Client: The target is 1-acyl-sn-glycerol-3-phosphate acyltransferase from an Omnitrophica bacterium.
Target sequence: MLYKIYSAIAYFISRNLFKIGLLVFFKYRVTGRENIPKKGPFIMASNHVSYMDPPAIGAASRKRLYFISSEHLCKNRLLAFWYKSVGCLIIKREESDHSMMKKILHYLKEGKPIAIFPEGTRSEDGAIKEPLSGAGFIALKSQAPVIPCFVKGTEKALPRGAKAFKKSGVTVYVGSPIDPKDFKFEGKKKDSYRLFSKKIMNCIAQIGKRYGD
Starting binder, the first current lead: SSDDEAAKKAELKMLKRILKTLKFNRRLTKFMKKNQPDWKEYADEELAKGIINKKEAKDLKQYGKDLNLHIPSALLIIKIFIKAARKKIKALQ

The two are predicted to dock like this:
Amino acid sequence: MLYKIYSAIAYFISRNLFKIGLLVFFKYRVTGRENIPKKGPFIMASNHVSYMDPPAIGAASRKRLYFISSEHLCKNRLLAFWYKSVGCLIIKREESDHSMMKKILHYLKEGKPIAIFPEGTRSEDGAIKEPLSGAGFIALKSQAPVIPCFVKGTEKALPRGAKAFKKSGVTVYVGSPIDPKDFKFEGKKKDSYRLFSKKIMNCIAQIGKRYGD
Amino acid sequence: SSDDEAAKKAELKMLKRILKTLKFNRRLTKFMKKNQPDWKEYADEELAKGIINKKEAKDLKQYGKDLNLHIPSALLIIKIFIKAARKKIKALQ
Repeated sequence: MLYKIYSAIAYFISRNLFKIGLLVFFKYRVTGRENIPKKGPFIMASNHVSYMDPPAIGAASRKRLYFISSEHLCKNRLLAFWYKSVGCLIIKREESDHSMMKKILHYLKEGKPIAIFPEGTRSEDGAIKEPLSGAGFIALKSQAPVIPCFVKGTEKALPRGAKAFKKSGVTVYVGSPIDPKDFKFEGKKKDSYRLFSKKIMNCIAQIGKRYGD
Repeated sequence: SSDDEAAKKAELKMLKRILKTLKFNRRLTKFMKKNQPDWKEYADEELAKGIINKKEAKDLKQYGKDLNLHIPSALLIIKIFIKAARKKIKALQ
């Protein structure tokens, strides 16, 4: 009883402080927030240019999002406490891609929303990489709606290799949902996964082109 | 221009709401500081009653340690944010 009450209060305080910090120090803005479902499983799919991207995306969502993170982040208890407080729940990385995808599908089956980066890694030069079939596989297998978004400014706020935040504007642009039910493909399943991953990546890129640099 | 004045007015409204929220968070954080149980003692009692097992008692004691770090950090952050918000409000008026 007492643990649940105090943990709920701590979460409320920490989430409010984090959102206020984003607003005050990073001029945090979200467009298209209404496109993010309030219930059920969904997949937030975003570009990835900074370690600040998961917190920025998590702050946009009303539901707590699950992110795949390194073992190092999970071992720092104070940082993990704060990370949870801003709506970023951590899925411990599995050794194999197969085990990781099975785990993600399990979370989605339980109604838990997840966030993924379809590129698989942070972009180093801003070029669009060839999409990984993993995002399409997860979306088509789970039948969860995909919410494409583009994060702008986190690369300036926390550049690669930096240990401290820099003052910069951070915006999350949320696009229209991509419903796997509307995706019709006749052919090999392997090709459908890759094609749907490409569709997700193209939507993210279009958002970036419209609102980005 | 009118667009600049509208943006300035919207920012001022947002900052005032932020300040109100920060003051509420400060009150709530101080409430937690004053009224939280001794988490070690609480965990030992729950273990003795058989309500939780040894692993759960250890986790609850660790939660208490983490919360005791969180509370002063939150109060410090709230103090800094209130100062920054007031400064920005003054600059816009």

Consultant: Everything said here about structures and binding is computed; none of it has been measured.

Client: The first mutation is Tyr42 to Leu. Tyr42 sits on the binder's second helix and packs on the target's Leu2. What happens?

Consultant: The variant ranks level with the current lead, which stays as it is. Leu42 only grazes the target's Leu2, so the old packing mostly disappears. The likely inference is that this one greasy contact adds little to the predicted binding here.

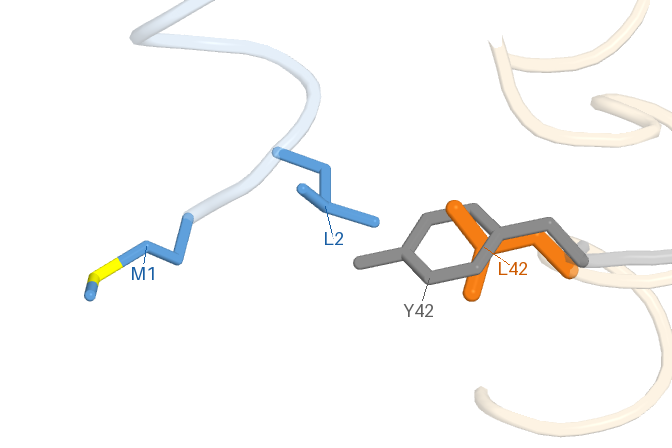
Close-up of Tyr42 to Leu, with the old side chain in gray, the new one in orange and the target's Met1 and Leu2 in blue. These views use one predicted model apiece and draw its polar contacts as dashes; the description keeps to bonds found in a majority of the models.

Client: Take Tyr63 to Glu, on the third helix. Tyr63 packs on the target's Tyr3 and Ser7, and its side chain hydrogen-bonds to the backbone of Ser7.

Consultant: No real change is predicted, and Tyr63 remains in the lead. Glu63 still packs on the target's Tyr3 but loses Ser7. Elsewhere, the binder's Leu67 gains packing on the target's Tyr6, and its His70 on Ala10. Those gains may offset the loss.

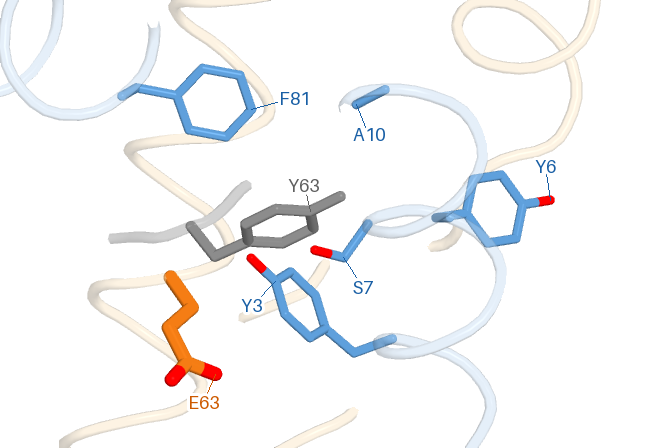
Close-up of Tyr63 to Glu, with the target's Tyr3, Tyr6, Ser7, Ala10 and Phe81.

Client: Now Leu22 to Val, on the first helix. Leu22 packs on the target's Ile20.

Consultant: This one is neutral too, so Leu22 stays. Val22 keeps the packing on the target's Ile20, although the binder's Leu28 loses its contact with Ile9. Val is slightly smaller but just as greasy, which probably suits Ile20 about equally well.

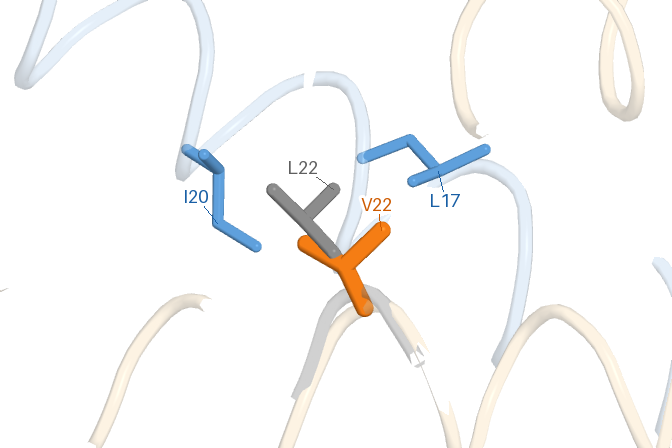
Close-up of Leu22 to Val, with the target's Leu17 and Ile20.

Client: What about Ile82 to Met, near the end of the third helix? Ile82 has no steady contact with the target.

Consultant: The variant ranks higher and becomes the current lead, so Met82 is carried forward. Met82 has no steady target contact either. The changes are elsewhere: the binder's Asn25 now hydrogen-bonds to the target's Asn16, Leu69 packs on Arg77 and Ser73 on Leu78, while Met32 loses Ala10 and Tyr63 loses its packing on Ser7. Any benefit is presumably indirect, and the contacts don't show how it arises.

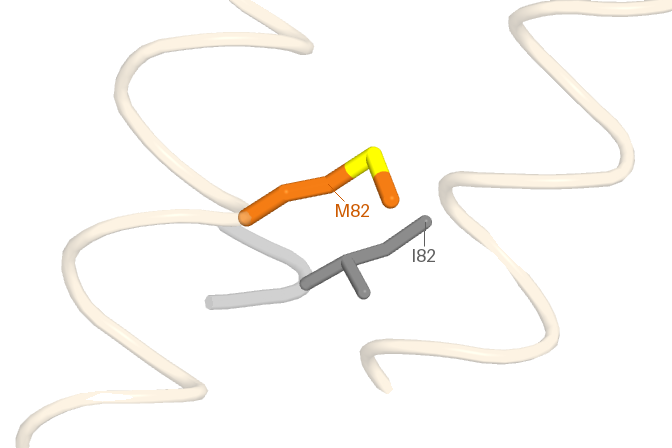
Close-up of Ile82 to Met; no target residue is close enough to be drawn.

Client: Then Asn25 to Gly, on the first helix, where Asn25 now has that hydrogen bond to the target's Asn16.

Consultant: A loss is predicted, and Asn25 stays. Gly25 barely reaches the target's Ile13, and the hydrogen bond to Asn16 is gone. Gly has no side chain to offer, which is the likely reason.

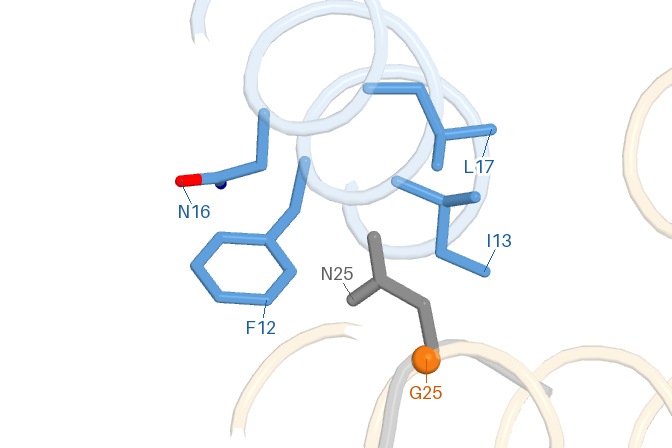
Close-up of Asn25 to Gly, with the target's Phe12, Ile13, Asn16 and Leu17.

Client: Consider Phe81 to Leu, late in the third helix. The binder's Phe81 packs on the target's Leu17, Ile20, Gly21 and Phe25.

Consultant: The predicted effect is close to nil, and the lead keeps Phe81. Leu81 holds on to the target's Leu17, Ile20 and Phe25 and gives up only Gly21. A smaller greasy side chain seems able to cover most of this patch.

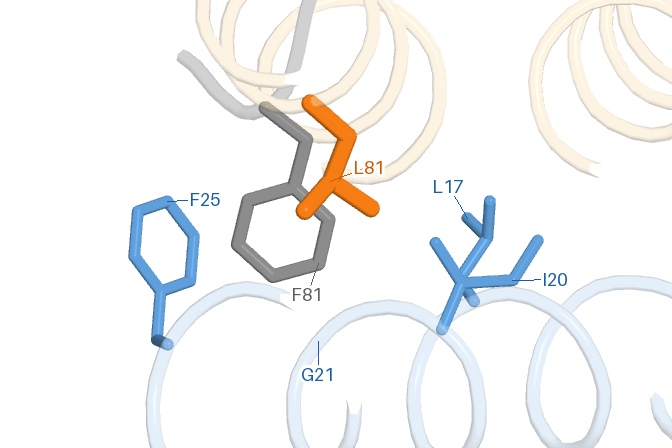
Close-up of Phe81 to Leu, with the target's Leu17, Ile20, Gly21 and Phe25.

Client: Nearby on the same helix is Ile78 to Arg. Ile78 packs on the target's Leu17.

Consultant: It ranks about even, so Ile78 is retained. Arg78 hardly touches the target's Leu17, yet the prediction doesn't suffer. Ile78's single contact probably contributes little by itself.

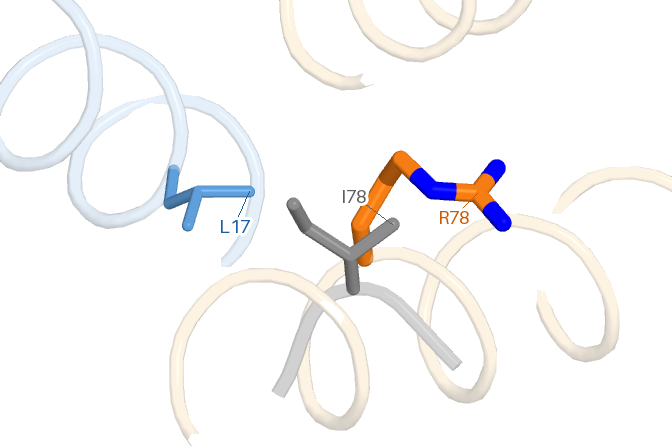
Close-up of Ile78 to Arg, with the target's Leu17.

Client: Back to position 81, this time Phe81 to Met. The old contacts are the same four: the target's Leu17, Ile20, Gly21 and Phe25.

Consultant: This mutation is computed to be unfavorable, and Phe81 stays. Met81 keeps the target's Leu17, Ile20 and Phe25, exactly the set that Leu81 keeps, so the direct contacts can't explain why Met does worse. Elsewhere, the binder's Leu69, Ser73 and Ala74 lose packing on the target's Arg77, Leu78 and Trp82 respectively.

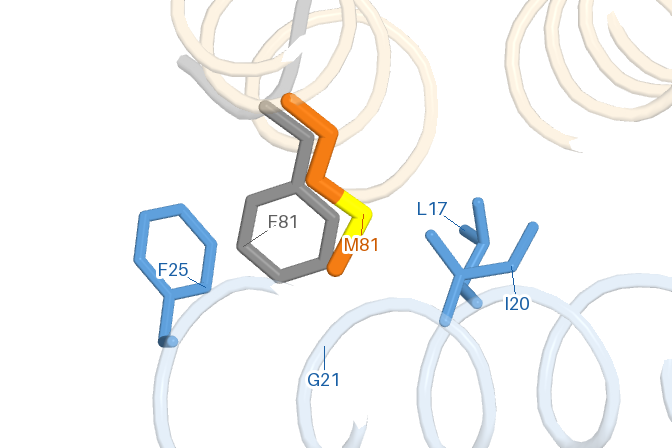
Close-up of Phe81 to Met, with the target's Leu17, Ile20, Gly21 and Phe25.

Client: Next is Ala74 to Gln, on the third helix. Ala74 packs on the target's Trp82.

Consultant: The variant ranks lower, and Ala74 stays. Gln74 gains a hydrogen bond to the target's Ser14 but gives up Trp82. The longer side chain may simply be too large for this spot.

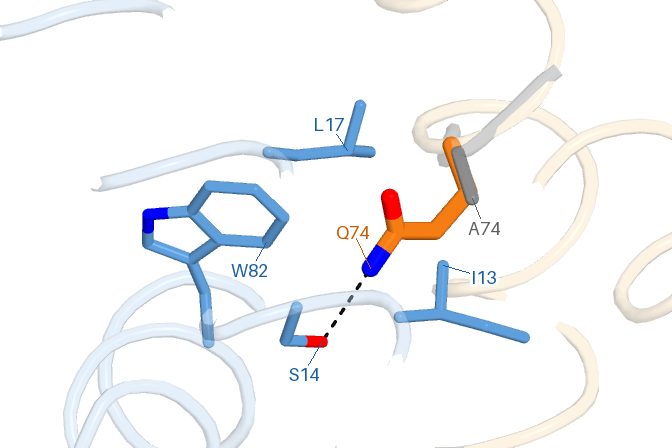
Close-up of Ala74 to Gln, with the target's Ile13, Ser14, Leu17 and Trp82.

Client: And Ala74 to Ile, a greasy replacement for the same small residue on the target's Trp82?

Consultant: Here too the predicted effect is negative, and Ala74 is kept. Ile74 packs on the target's Ile13 and Leu17, but contact with Trp82 is lost again. Since a polar and a greasy replacement both fall short, size looks like the shared problem.

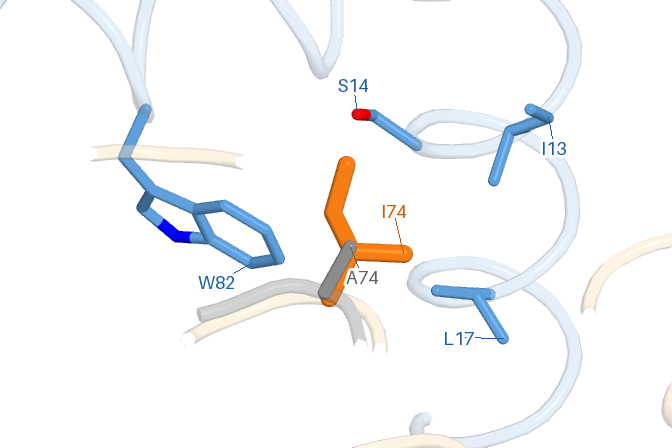
Close-up of Ala74 to Ile, with the target's Ile13, Ser14, Leu17 and Trp82.

Client: Return to position 25 with Asn25 to Leu. Asn25 hydrogen-bonds to the target's Asn16.

Consultant: Neither gain nor loss is predicted, so the lead still has Asn25. Leu25 packs on the target's Phe12, Ile13, Asn16 and Leu17, but it can't form a side-chain hydrogen bond. The new greasy packing probably makes up for the lost polar contact.

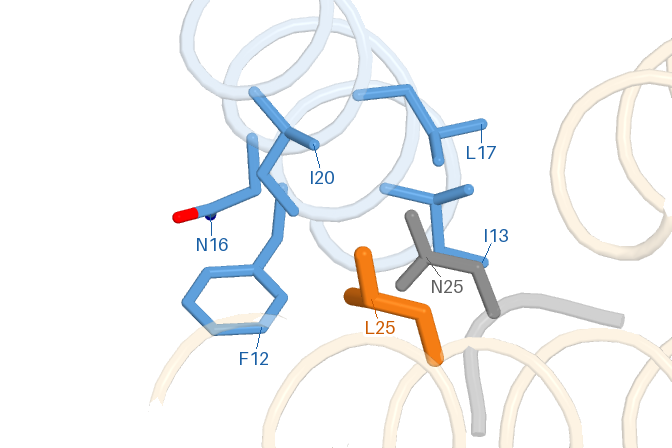
Close-up of Asn25 to Leu, with the target's Phe12, Ile13, Asn16, Leu17 and Ile20.

Client: At the same position, what does Asn25 to Thr do to that hydrogen bond with the target's Asn16?

Consultant: The variant ranks higher and is the new current lead, carrying Thr25 alongside Met82. Thr25 keeps the hydrogen bond to the target's Asn16 and also packs on Ile13 and Leu17. Thr has both a hydroxyl and a methyl group, which plausibly suits this mixed polar and greasy patch. The binder's Phe31, Met32 and His70 also gain packing, on the target's Ile9, Ala10 and Ile13 respectively.

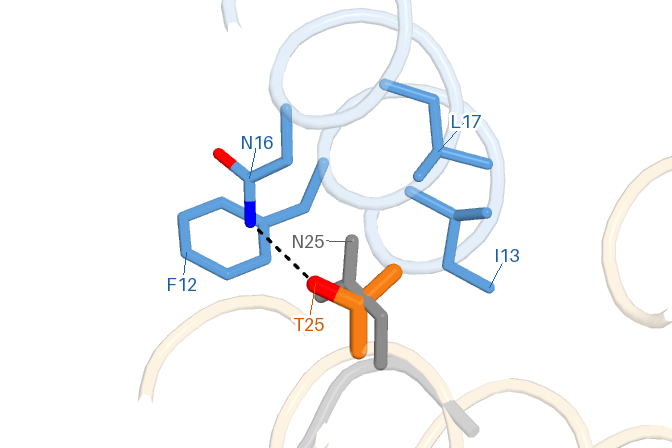
Close-up of Asn25 to Thr, with the target's Phe12, Ile13, Asn16 and Leu17.

Client: Trp39 to Phe is on the second helix. Trp39 packs on the target's Leu2, Tyr3 and Tyr6.

Consultant: A large loss is predicted, so Trp39 stays. Phe39 still packs on the target's Tyr3 and Tyr6 but no longer on Leu2. The smaller aromatic ring probably covers too little of the surface. Contacts on the first helix go as well, including Thr25's hydrogen bond to the target's Asn16.

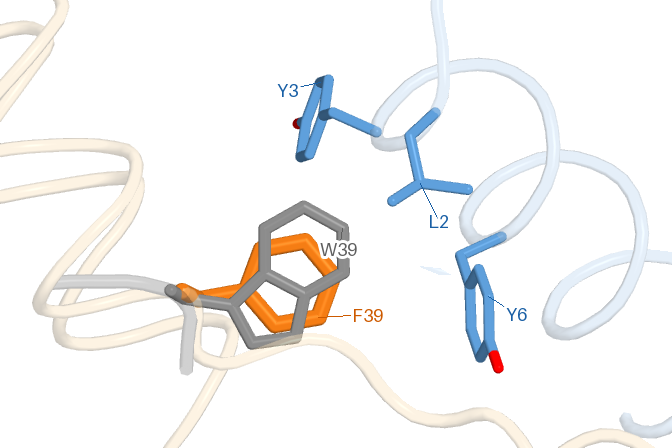
Close-up of Trp39 to Phe, with the target's Leu2, Tyr3 and Tyr6.

Client: Now the reverse kind of swap, Phe31 to Trp on the first helix. Phe31 packs on the target's Ile9.

Consultant: The two rank about equally, and Phe31 remains. Trp31 keeps the target's Ile9 and adds Tyr6. Either aromatic side chain seems to suit this spot, and the extra contact brings no clear predicted benefit.

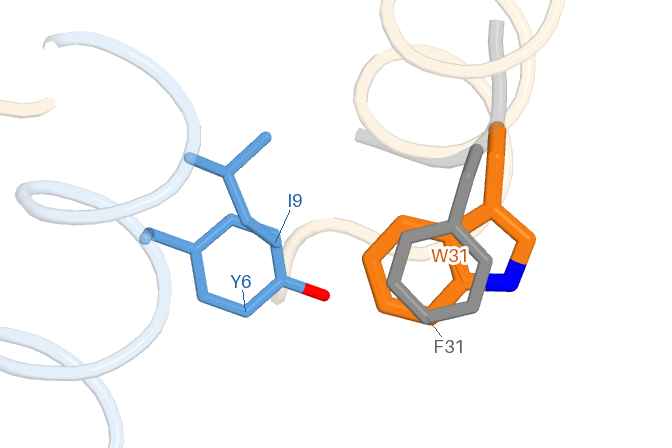
Close-up of Phe31 to Trp, with the target's Tyr6 and Ile9.

Client: Position 42 again, with Tyr42 to Asp. In the current lead, Tyr42 packs on the target's Leu2 and its side chain hydrogen-bonds to the Leu2 backbone.

Consultant: The variant ranks far lower, and Tyr42 stays. Asp42 has no steady contact with the target, and several first-helix contacts disappear too. A short, charged side chain is a poor match for greasy Leu2, which may be part of the reason.

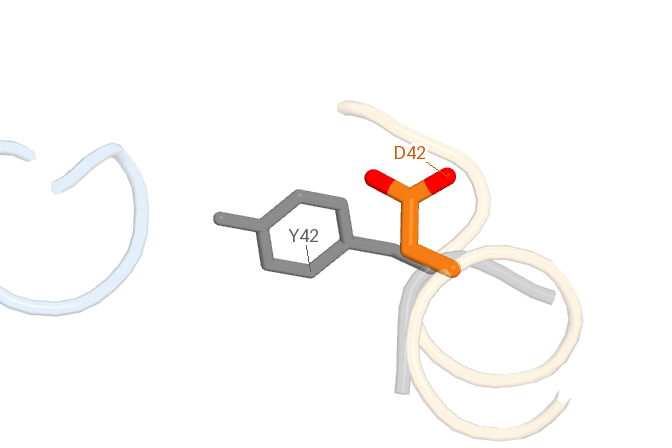
Close-up of Tyr42 to Asp, with the old binder laid onto the new pose; no target residue is close enough to be drawn.

Client: What of Thr29 to Trp, on the first helix? Thr29 just brushes the target's Ile13.

Consultant: This is computed to be strongly unfavorable, and Thr29 stays. The model doesn't settle on a reliable placement for the variant, so no new contacts can be read from it. The sheer bulk of Trp is the likeliest culprit.

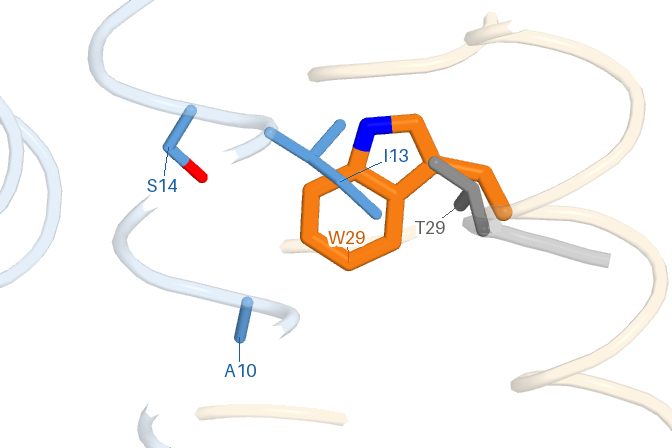
Close-up of Thr29 to Trp, with the target's Ala10, Ile13 and Ser14.

Client: Leu22 comes up again, now to Met. Leu22 packs on the target's Ile20.

Consultant: The predicted loss is large, and Leu22 is retained. Yet Met22 keeps the target's Ile20 and adds Leu17, while the binder's Lys88 loses its packing on Val24. These contacts don't account for so big a drop.

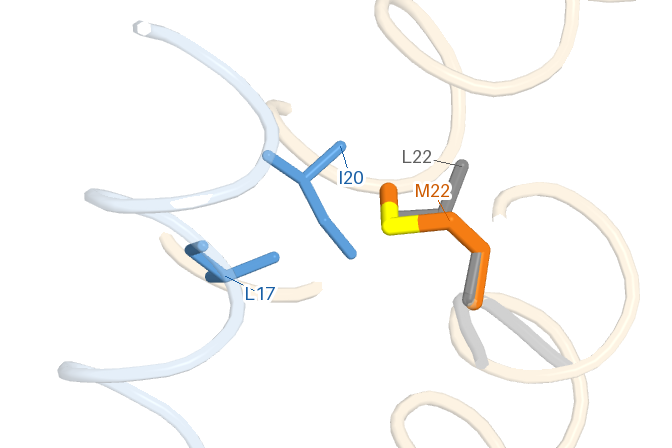
Close-up of Leu22 to Met, with the target's Leu17 and Ile20.

Client: And His70 to Tyr, in the middle of the third helix? His70 packs on the target's Ala10, Ile13 and Trp82 and hydrogen-bonds to Ser14.

Consultant: The predicted effect is positive, and Tyr70 joins Thr25 and Met82 in the current lead. Tyr70 packs on the target's Ala10, Phe81 and Trp82, keeps the hydrogen bond to Ser14, and adds side-chain hydrogen bonds to the backbone of Ala10 and Ser14. It does lose Ile13. An aromatic ring with a hydroxyl probably suits a site that is both greasy and polar.

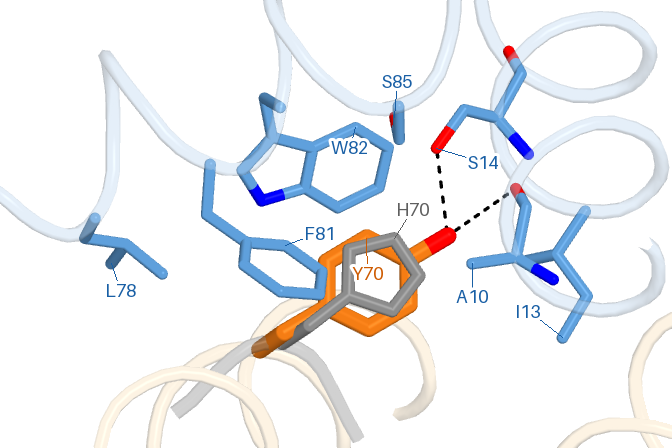
Close-up of His70 to Tyr, with the target's Ala10, Ile13, Ser14, Leu78, Phe81, Trp82 and Ser85.

Client: Which design ends up best overall?

Consultant: The one with Asn25 to Thr, His70 to Tyr and Ile82 to Met, which is predicted to rank far above the starting binder.
Final binder sequence: SSDDEAAKKAELKMLKRILKTLKFTRRLTKFMKKNQPDWKEYADEELAKGIINKKEAKDLKQYGKDLNLYIPSALLIIKIFMKAARKKIKALQ

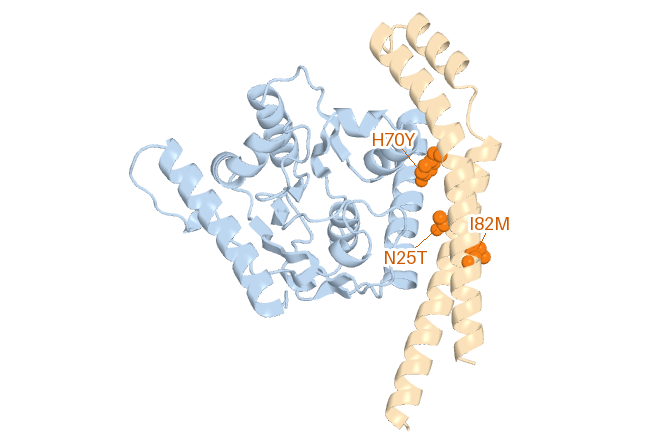
The whole final complex, with the target in pale blue, the binder in pale orange and the side chains that differ from the start as orange spheres.

Client: So what does this target want from a binder?

Consultant: The predictions favor a largely greasy surface with a few well-placed polar groups. On the first helix, Ile18, Leu22, Leu28 and Met32 cover the target's greasy helices. At position 22, Val is tolerated but Met is not, for unclear reasons. Position 25 favors a small side chain that can both pack and hydrogen-bond, as Thr does; Gly gives up too much. Position 31 accepts Phe or Trp, while position 29 should not take a Trp.

On the second helix, the predictions favor keeping Trp39 against the target's Leu2, Tyr3 and Tyr6. Position 42 should avoid Asp; Leu was neutral there, but only in the starting design.

On the third helix, Tyr70 serves the target's Ser14 and Trp82 together, and position 74 should stay small beside Trp82. Phe81 covers a greasy patch where Leu is tolerated and Met is disfavored. Positions 63 and 78 look forgiving, judging by one mutation each. Met82 helps without touching the target, so residues outside the contact surface can matter too.